The target is large ribosomal subunit protein uL29, from Bacteria candidate phyla.

Target sequence: MKRNDIKALHQKTEVELNKELLDLTHSLANMRLQKKVGKLSSVSKLKNLSDDIARIKTILTEKKTQIK

Starting nanobody, numbered sequentially along the chain: QVQLVESGGGSVQAGGSLRLSCAASGKIDDLDGVGWFRQAPGKEREGVAALNLVTRRTYYADSVKGRFTVSLDNAKNTVYLQMNSLKPEDTALYYCAAAESYTSEPLRVENYDYWGQGTQVTVSA

A model of the two together, with the target as the first chain:
């Protein structure tokens, strides 16, 4: 996720962020299965996806606690 | 490195249809997104349609919703843009683009890393 894209996340609603988080979490689970059976061609995508999920979770927590 | 080659542009009358193709080659396993952009004379390049390869969601500009459909053929590594009910306002140079990073803003030009040369679409009244 690029720096300007991260800035745009802060402008999204909790509903939008939760929907995106669910989609990314589903995608991470599929990548982990692909890695386990030796079909994942880019292991760095797992780390990048995990980092993107963690970032969205942090922003959601900030919005729920009214911390910016 | 990723190479993108567009094809399928041409001239049609208003109300007609075209299908654009974008053949991708190189290190395509690292891509997280693909999209179609267009640039009309005197205007800035704008996002038209995109497919997020991480979530598999599609995105469309409001001006093309219901008329254009983006799709992917994984076996051929080819992205398509089906354009129906074409209008003169759709006249533009159409670009295929690909992104190495996940983006939550898939219609923004700034989020794309690789670009094709473009294919011209001309829609006459």
């Amino acid at each position: 996720m690029k720096r300007n894209d991260i800035k745009a996340l802060h402008q999204k609603t909790e509903v939008e962020l939760n929907k995106e988080l669910l989609d990314l979490t589903h995608s991470l689970a599929n990548m982990r299965l692909q890695k386990k059976v030796g079909k994942l061609s880019s292991v760095s995508k797992l780390k990048n996806l995990s980092d993107d999920i963690a970032r969205i979770k942090t922003i959601l927590t900030e919005k729920k606690t009214q911390i910016k | 490195q990723v190479q993108l080659v567009e094809s399928g542009g041409g001239s049609v009358q208003a109300g007609g249809s075209l299908r654009l193709s974008c053949a991708a080659s190189g290190k395509i396993d690292d891509l997280d997104g693909v999209g179609w952009f267009r640039q009309a004379p005197g205007k800035e390049r704008e996002g038209v349609a995109a497919l997020n390869l991480v979530t598999r969601r599609t995105y469309y500009a409001d001006s093309v919703k219901g008329r254009f459909t983006v799709s992917l053929d994984n076996a051929k590594n080819t992205v398509y843009l089906q354009m129906n009910s074409l209008k003169p306002e759709d006249t533009a140079l159409y670009y295929c683009a690909a992104a190495e990073s996940y983006t939550s803003e898939p219609l923004r030009v700034e989020n794309y890393d690789y670009w094709g040369q473009g294919t011209q679409v001309t829609v006459s009244a």

All structures and outcomes described here were computed, and none was measured in an experiment.

## Variant 1: N111D

N111, in the binder's CDR3, only grazed the target's K2 and D5. Taken on its own, N111D appeared to disfavor predicted binding, so the starting design remained the incumbent, the best design so far. The aspartate lay against the target's K2 but also came close to its D5, and repulsion between the two acids probably outweighed any attraction to the lysine. Elsewhere, binder contacts with the target's K2 and N4 appeared, while others with K12 and D23 were lost.

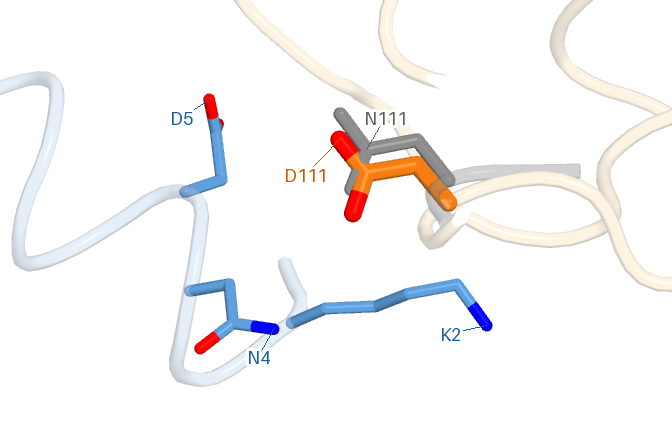
N111D near the target's K2, N4 and D5, with the old side chain in gray, the new one in orange and target residues in blue. Here and below, any dashes link polar atoms that lie close in one sampled model; the discussion ignores those that don't recur across predictions.

## Variant 2: S104D

The binder's S104, in CDR3, hydrogen-bonded to the target's D5 through both side chain and backbone, and to K12 through its backbone. Introducing S104D greatly decreased the predicted affinity. No reliable model of the complex emerged. A carboxylate probably could not replace a hydroxyl that donated a hydrogen bond to another acid.

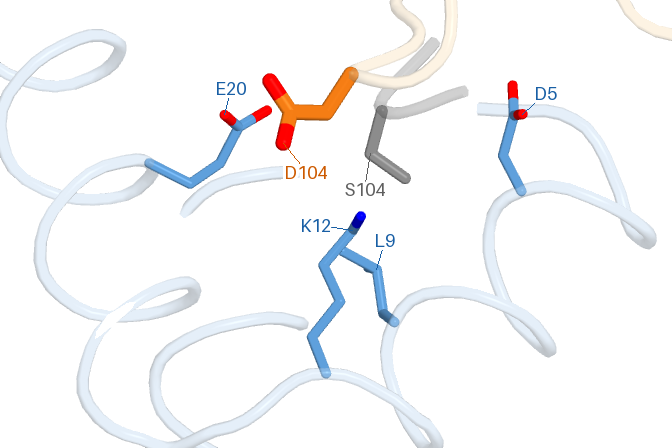
S104D with the target's D5, L9, K12 and E20.

## Variant 3: E110Q

The binder's E110, also in CDR3, made only a glancing contact with the target's K2. With E110Q, the modelled complex seemed about as tightly bound, and the incumbent was kept. Glutamine stayed just as peripheral, suggesting that the charge had contributed little.

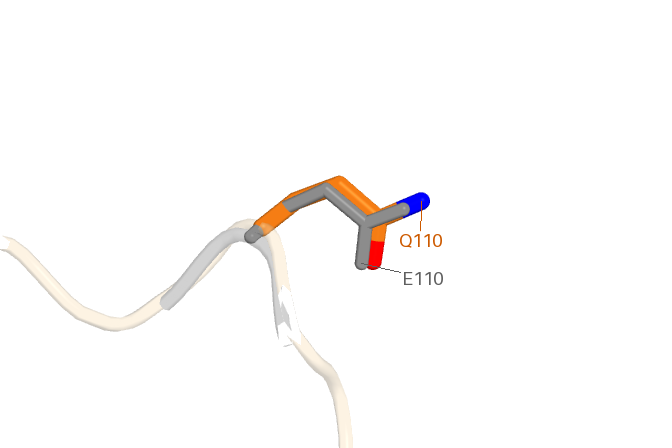
E110Q, with no target residue near enough to be drawn.

## Variant 4: R57D

In CDR2, the binder's R57 lay against the target's D23 and formed a salt bridge with it, although it was also near the like-charged K19. With R57D in place, the binder was predicted to fall far short of the incumbent. Its position on the target became uncertain. Reversing the charge presumably turned attraction to the target's D23 into repulsion, which K19 did not offset.

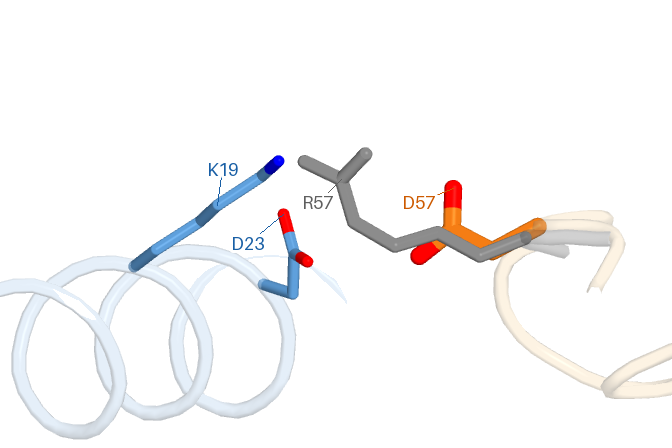
R57D laid onto the earlier design's pose, with the target's K19 and D23.

## Variant 5: D113S

The binder's D113, in CDR3, formed a salt bridge with the target's K2. By itself, D113S appeared strongly unfavorable to predicted binding, and the complex could not be modelled with confidence. Serine is shorter and uncharged, so loss of the ion pair was the likely cause.

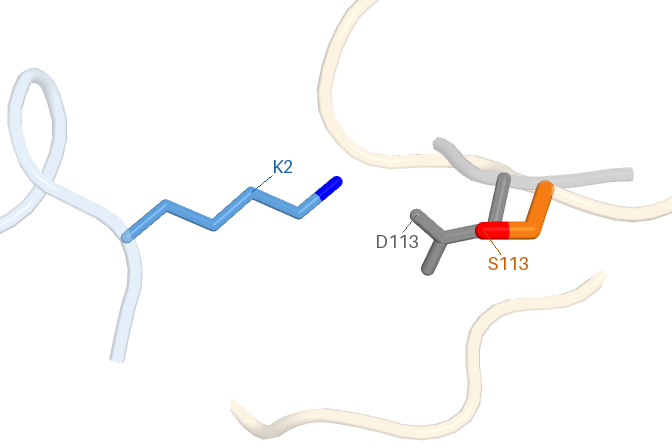
D113S beside the target's K2.

## Variant 6: Y102L

The binder's Y102, in CDR3, rested on the target's M1, E20 and L24 and hydrogen-bonded to E20. Introducing Y102L sharply lowered the computed affinity and left no dependable binding arrangement. Leucine kept a hydrophobic surface but lacked the broad ring and the hydroxyl, either of which may have been needed.

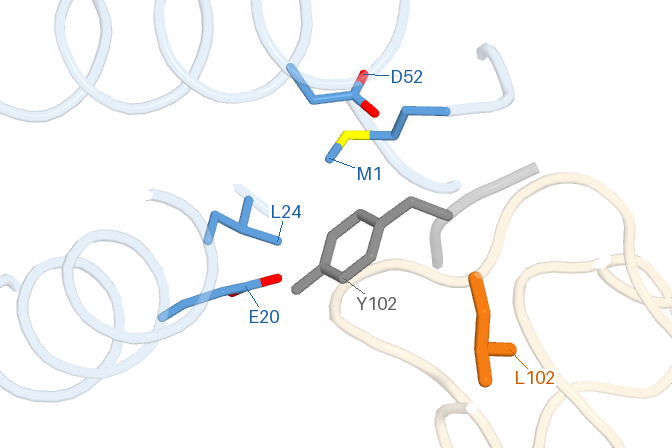
Y102L laid onto the earlier design's pose, with the target's M1, E20, L24 and D52.

## Variant 7: Y102R

Y102R put a long, positive side chain in place of the same tyrosine, against the target's M1, E20 and L24. The predicted complex seemed far more loosely bound, and its geometry was unreliable. Arginine could in principle pair with the target's E20, but its flexible chain probably substituted poorly for a flat ring on methionine and leucine.

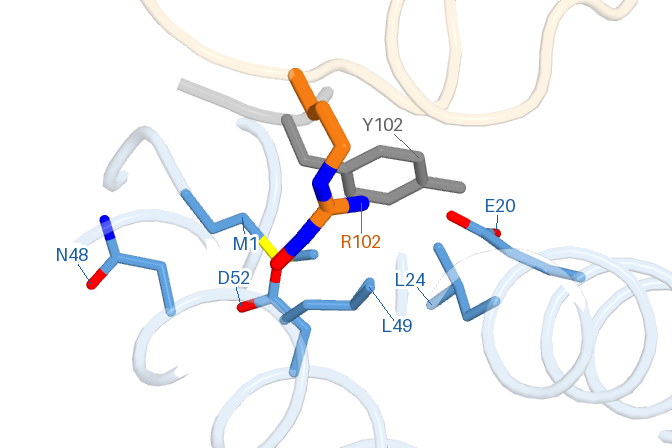
Y102R with the target's M1, E20, L24, N48, L49 and D52.

## Variant 8: T103S

Next along CDR3, the binder's T103 hydrogen-bonded to the target's D5. Carrying T103S, the binder underperformed the incumbent in the prediction and could not be placed securely. Because serine kept the hydroxyl, threonine's methyl group may have helped to orient that bond or shape the loop.

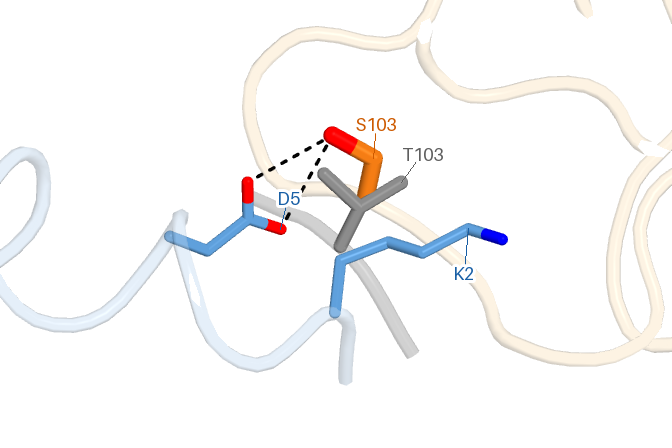
T103S near the target's K2 and D5.

## Variant 9: T103D

T103D replaced the same threonine, a hydrogen-bond partner of the target's D5, with an acid. Taken alone, it appeared to disfavor predicted binding strongly, again without a trustworthy structure. The penalty exceeded that for serine, probably because aspartate removed both methyl and hydroxyl and set a negative charge against the target's D5.

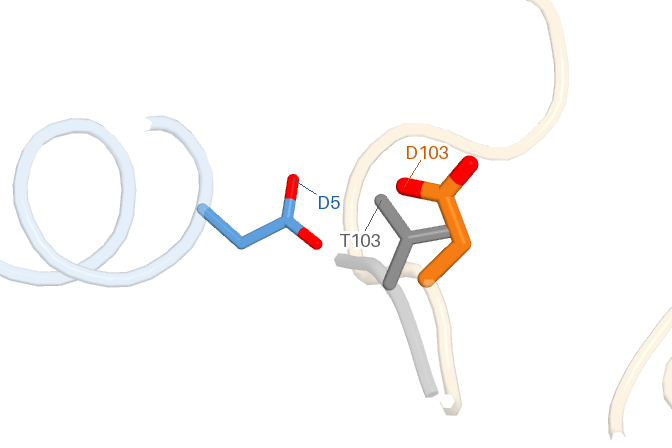
T103D beside the target's D5.

## Variant 10: Y102I

Y102I exchanged the tyrosine covering the target's M1, E20 and L24 for a branched aliphatic residue. The mutation greatly decreased the expected affinity, and no convincing complex was found. Together with leucine and arginine, it suggested that the site needed tyrosine's particular shape and chemistry, although ring and hydroxyl were never tested separately.

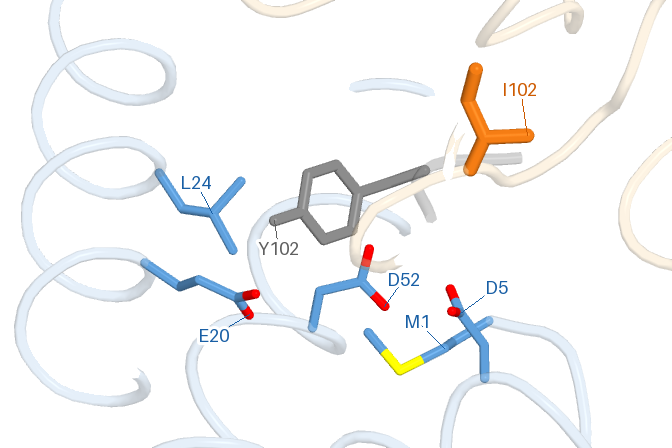
Y102I with the target's M1, D5, E20, L24 and D52.

## Variant 11: D32F

In CDR1, the binder's D32 formed a salt bridge with the target's K45. With D32F, the modelled complex seemed much more tightly bound, and this variant became the incumbent. The ring packed against the target's K45, N48 and L49, while a separate salt bridge, from binder E105 to target K12, disappeared. Covering the leucine and the hydrocarbon stem of the lysine was probably worth more than the lost ion pairs, which must compete with water.

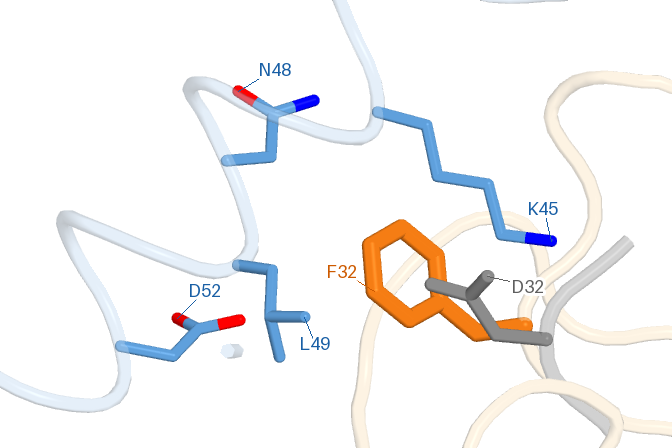
D32F with the target's K45, N48, L49 and D52.

## Variant 12: R57D

R57D was next made in the F32 background, where the binder's R57 still paired with the target's D23 and lay near K19. The resulting binder was predicted to underperform the incumbent. This time the complex could be modelled, and it showed the new aspartate close to the target's D23, supporting the inference of charge repulsion. The penalty was smaller than before, perhaps because F32 helped hold the binder in place.

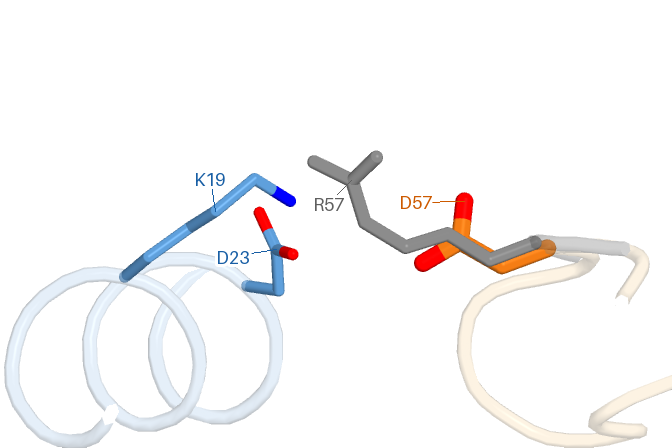
R57D with the target's K19 and D23.

## Variant 13: L31Y

The binder's L31, in CDR1, hydrogen-bonded to the target's K45 through its backbone. Taken on its own, L31Y appeared to favor predicted binding, and it joined F32 in the incumbent.

Tyrosine kept the backbone bond and added no target contact of its own, but its neighbors shifted. The binder's K27 and D30 gained hydrogen bonds to the target's S41, and its D29 made a backbone bond to K45. In exchange, D30 lost its bond to the target's S42, and the binder's D29 and R57 lost some packing. The benefit may therefore have been indirect, arising from the conformation of the loop.

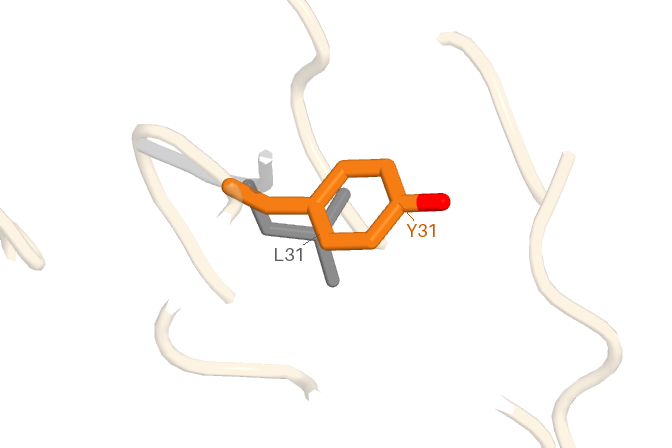
L31Y, with no target residue within drawing distance.

## Variant 14: S104T

In this incumbent, the binder's S104 hydrogen-bonded to the target's D5 through side chain and backbone. Introducing S104T increased the predicted affinity, and the mutation was carried forward with Y31 and F32.

Threonine retained the backbone bond to the target's D5, packed against D5, L9 and K12, and hydrogen-bonded to K12 and E20. The binder's adjacent E105 also settled against the target's A8. Unlike aspartate, threonine preserved a neutral hydroxyl between the target's acids, and its extra methyl group probably filled space that serine had left empty.

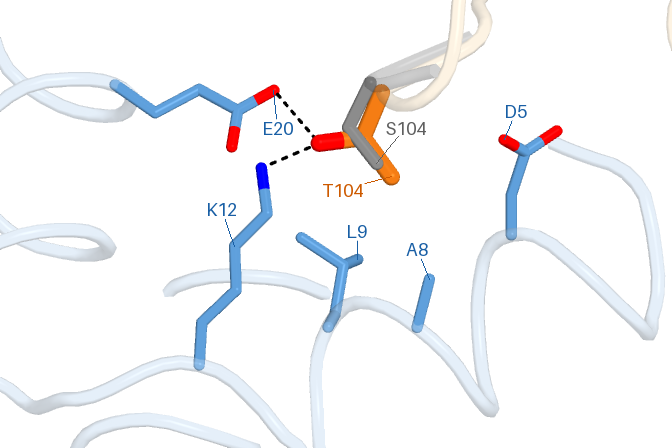
S104T with the target's D5, A8, L9, K12 and E20.

## Variant 15: F32D

F32D restored the original aspartate where the binder's ring had packed on the target's K45, N48 and L49. With this mutation, the predicted complex seemed far more loosely bound, so F32 stayed. The aspartate did not recover its salt bridge and instead lay near the target's D52, while the binder's V54 lost contact with target L24. This suggested that phenylalanine had both supplied nonpolar packing and removed an acid from an unfavorable neighborhood.

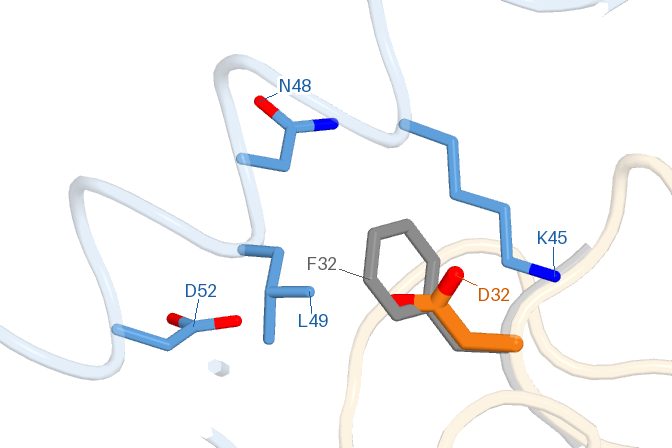
F32D with the target's K45, N48, L49 and D52.

## Variant 16: T55K

The binder's T55, in CDR2, rested against the target's D23. With T55K in place, the binder was predicted to do worse than the incumbent, and the mutation was not kept.

The lysine formed salt bridges with the target's E20 and D23 and packed on D23 and L24, and the binder's CDR3 gained contacts with target M1 and D5. However, the binder's K27, F32 and V54 lost their packing on the target's S41, L49 and L24, respectively. The longer side chain may have displaced its neighbors, trading well-fitted surfaces for less valuable ion pairs.

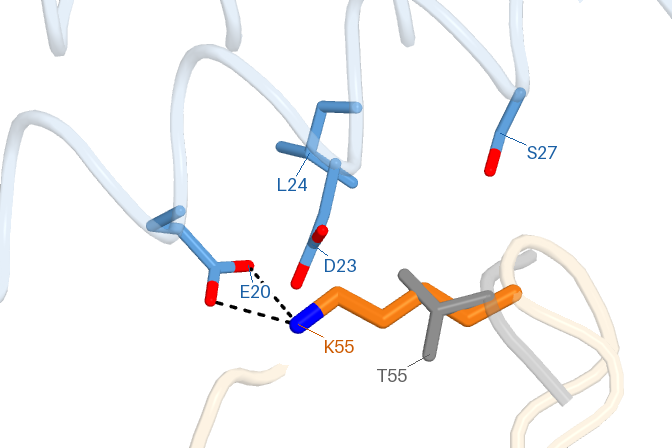
T55K with the target's E20, D23, L24 and S27.

## What the predictions favor

The best design overall combined L31Y, D32F and S104T. It was predicted to bind far better than the starting nanobody, with a confidently modelled interface.

Its sequence: QVQLVESGGGSVQAGGSLRLSCAASGKIDDYFGVGWFRQAPGKEREGVAALNLVTRRTYYADSVKGRFTVSLDNAKNTVYLQMNSLKPEDTALYYCAAAESYTTEPLRVENYDYWGQGTQVTVSA

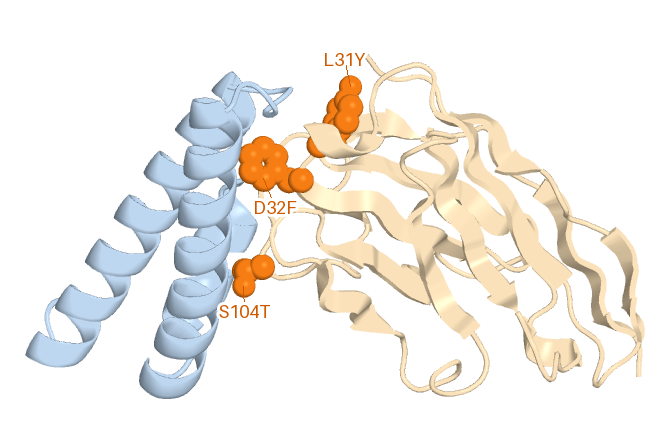
The whole final complex, with the target in pale blue, the binder in pale orange and the side chains that differ from the start as orange spheres.

Against this target, the predictions favored an aromatic ring at binder position 32, covering the target's K45, N48 and L49, with tyrosine at 31 probably helping to arrange CDR1. In CDR3, they favored tyrosine at 102 over the target's M1, E20 and L24, followed by threonines at 103 and 104, which offered hydrogen bonds and compact bulk around the target's D5 and K12. Two charge pairs also appeared important: binder R57 with target D23, and binder D113 with target K2. The charge at binder position 110 seemed to matter little.

The predictions disfavored acids at binder positions 32, 57, 103, 104 and 111, all near target carboxylates, and disfavored aliphatic residues or arginine at 102. New salt bridges did not guarantee better predicted binding, and at binder position 55 a small threonine was preferred to a lysine that came at the expense of nearby packing.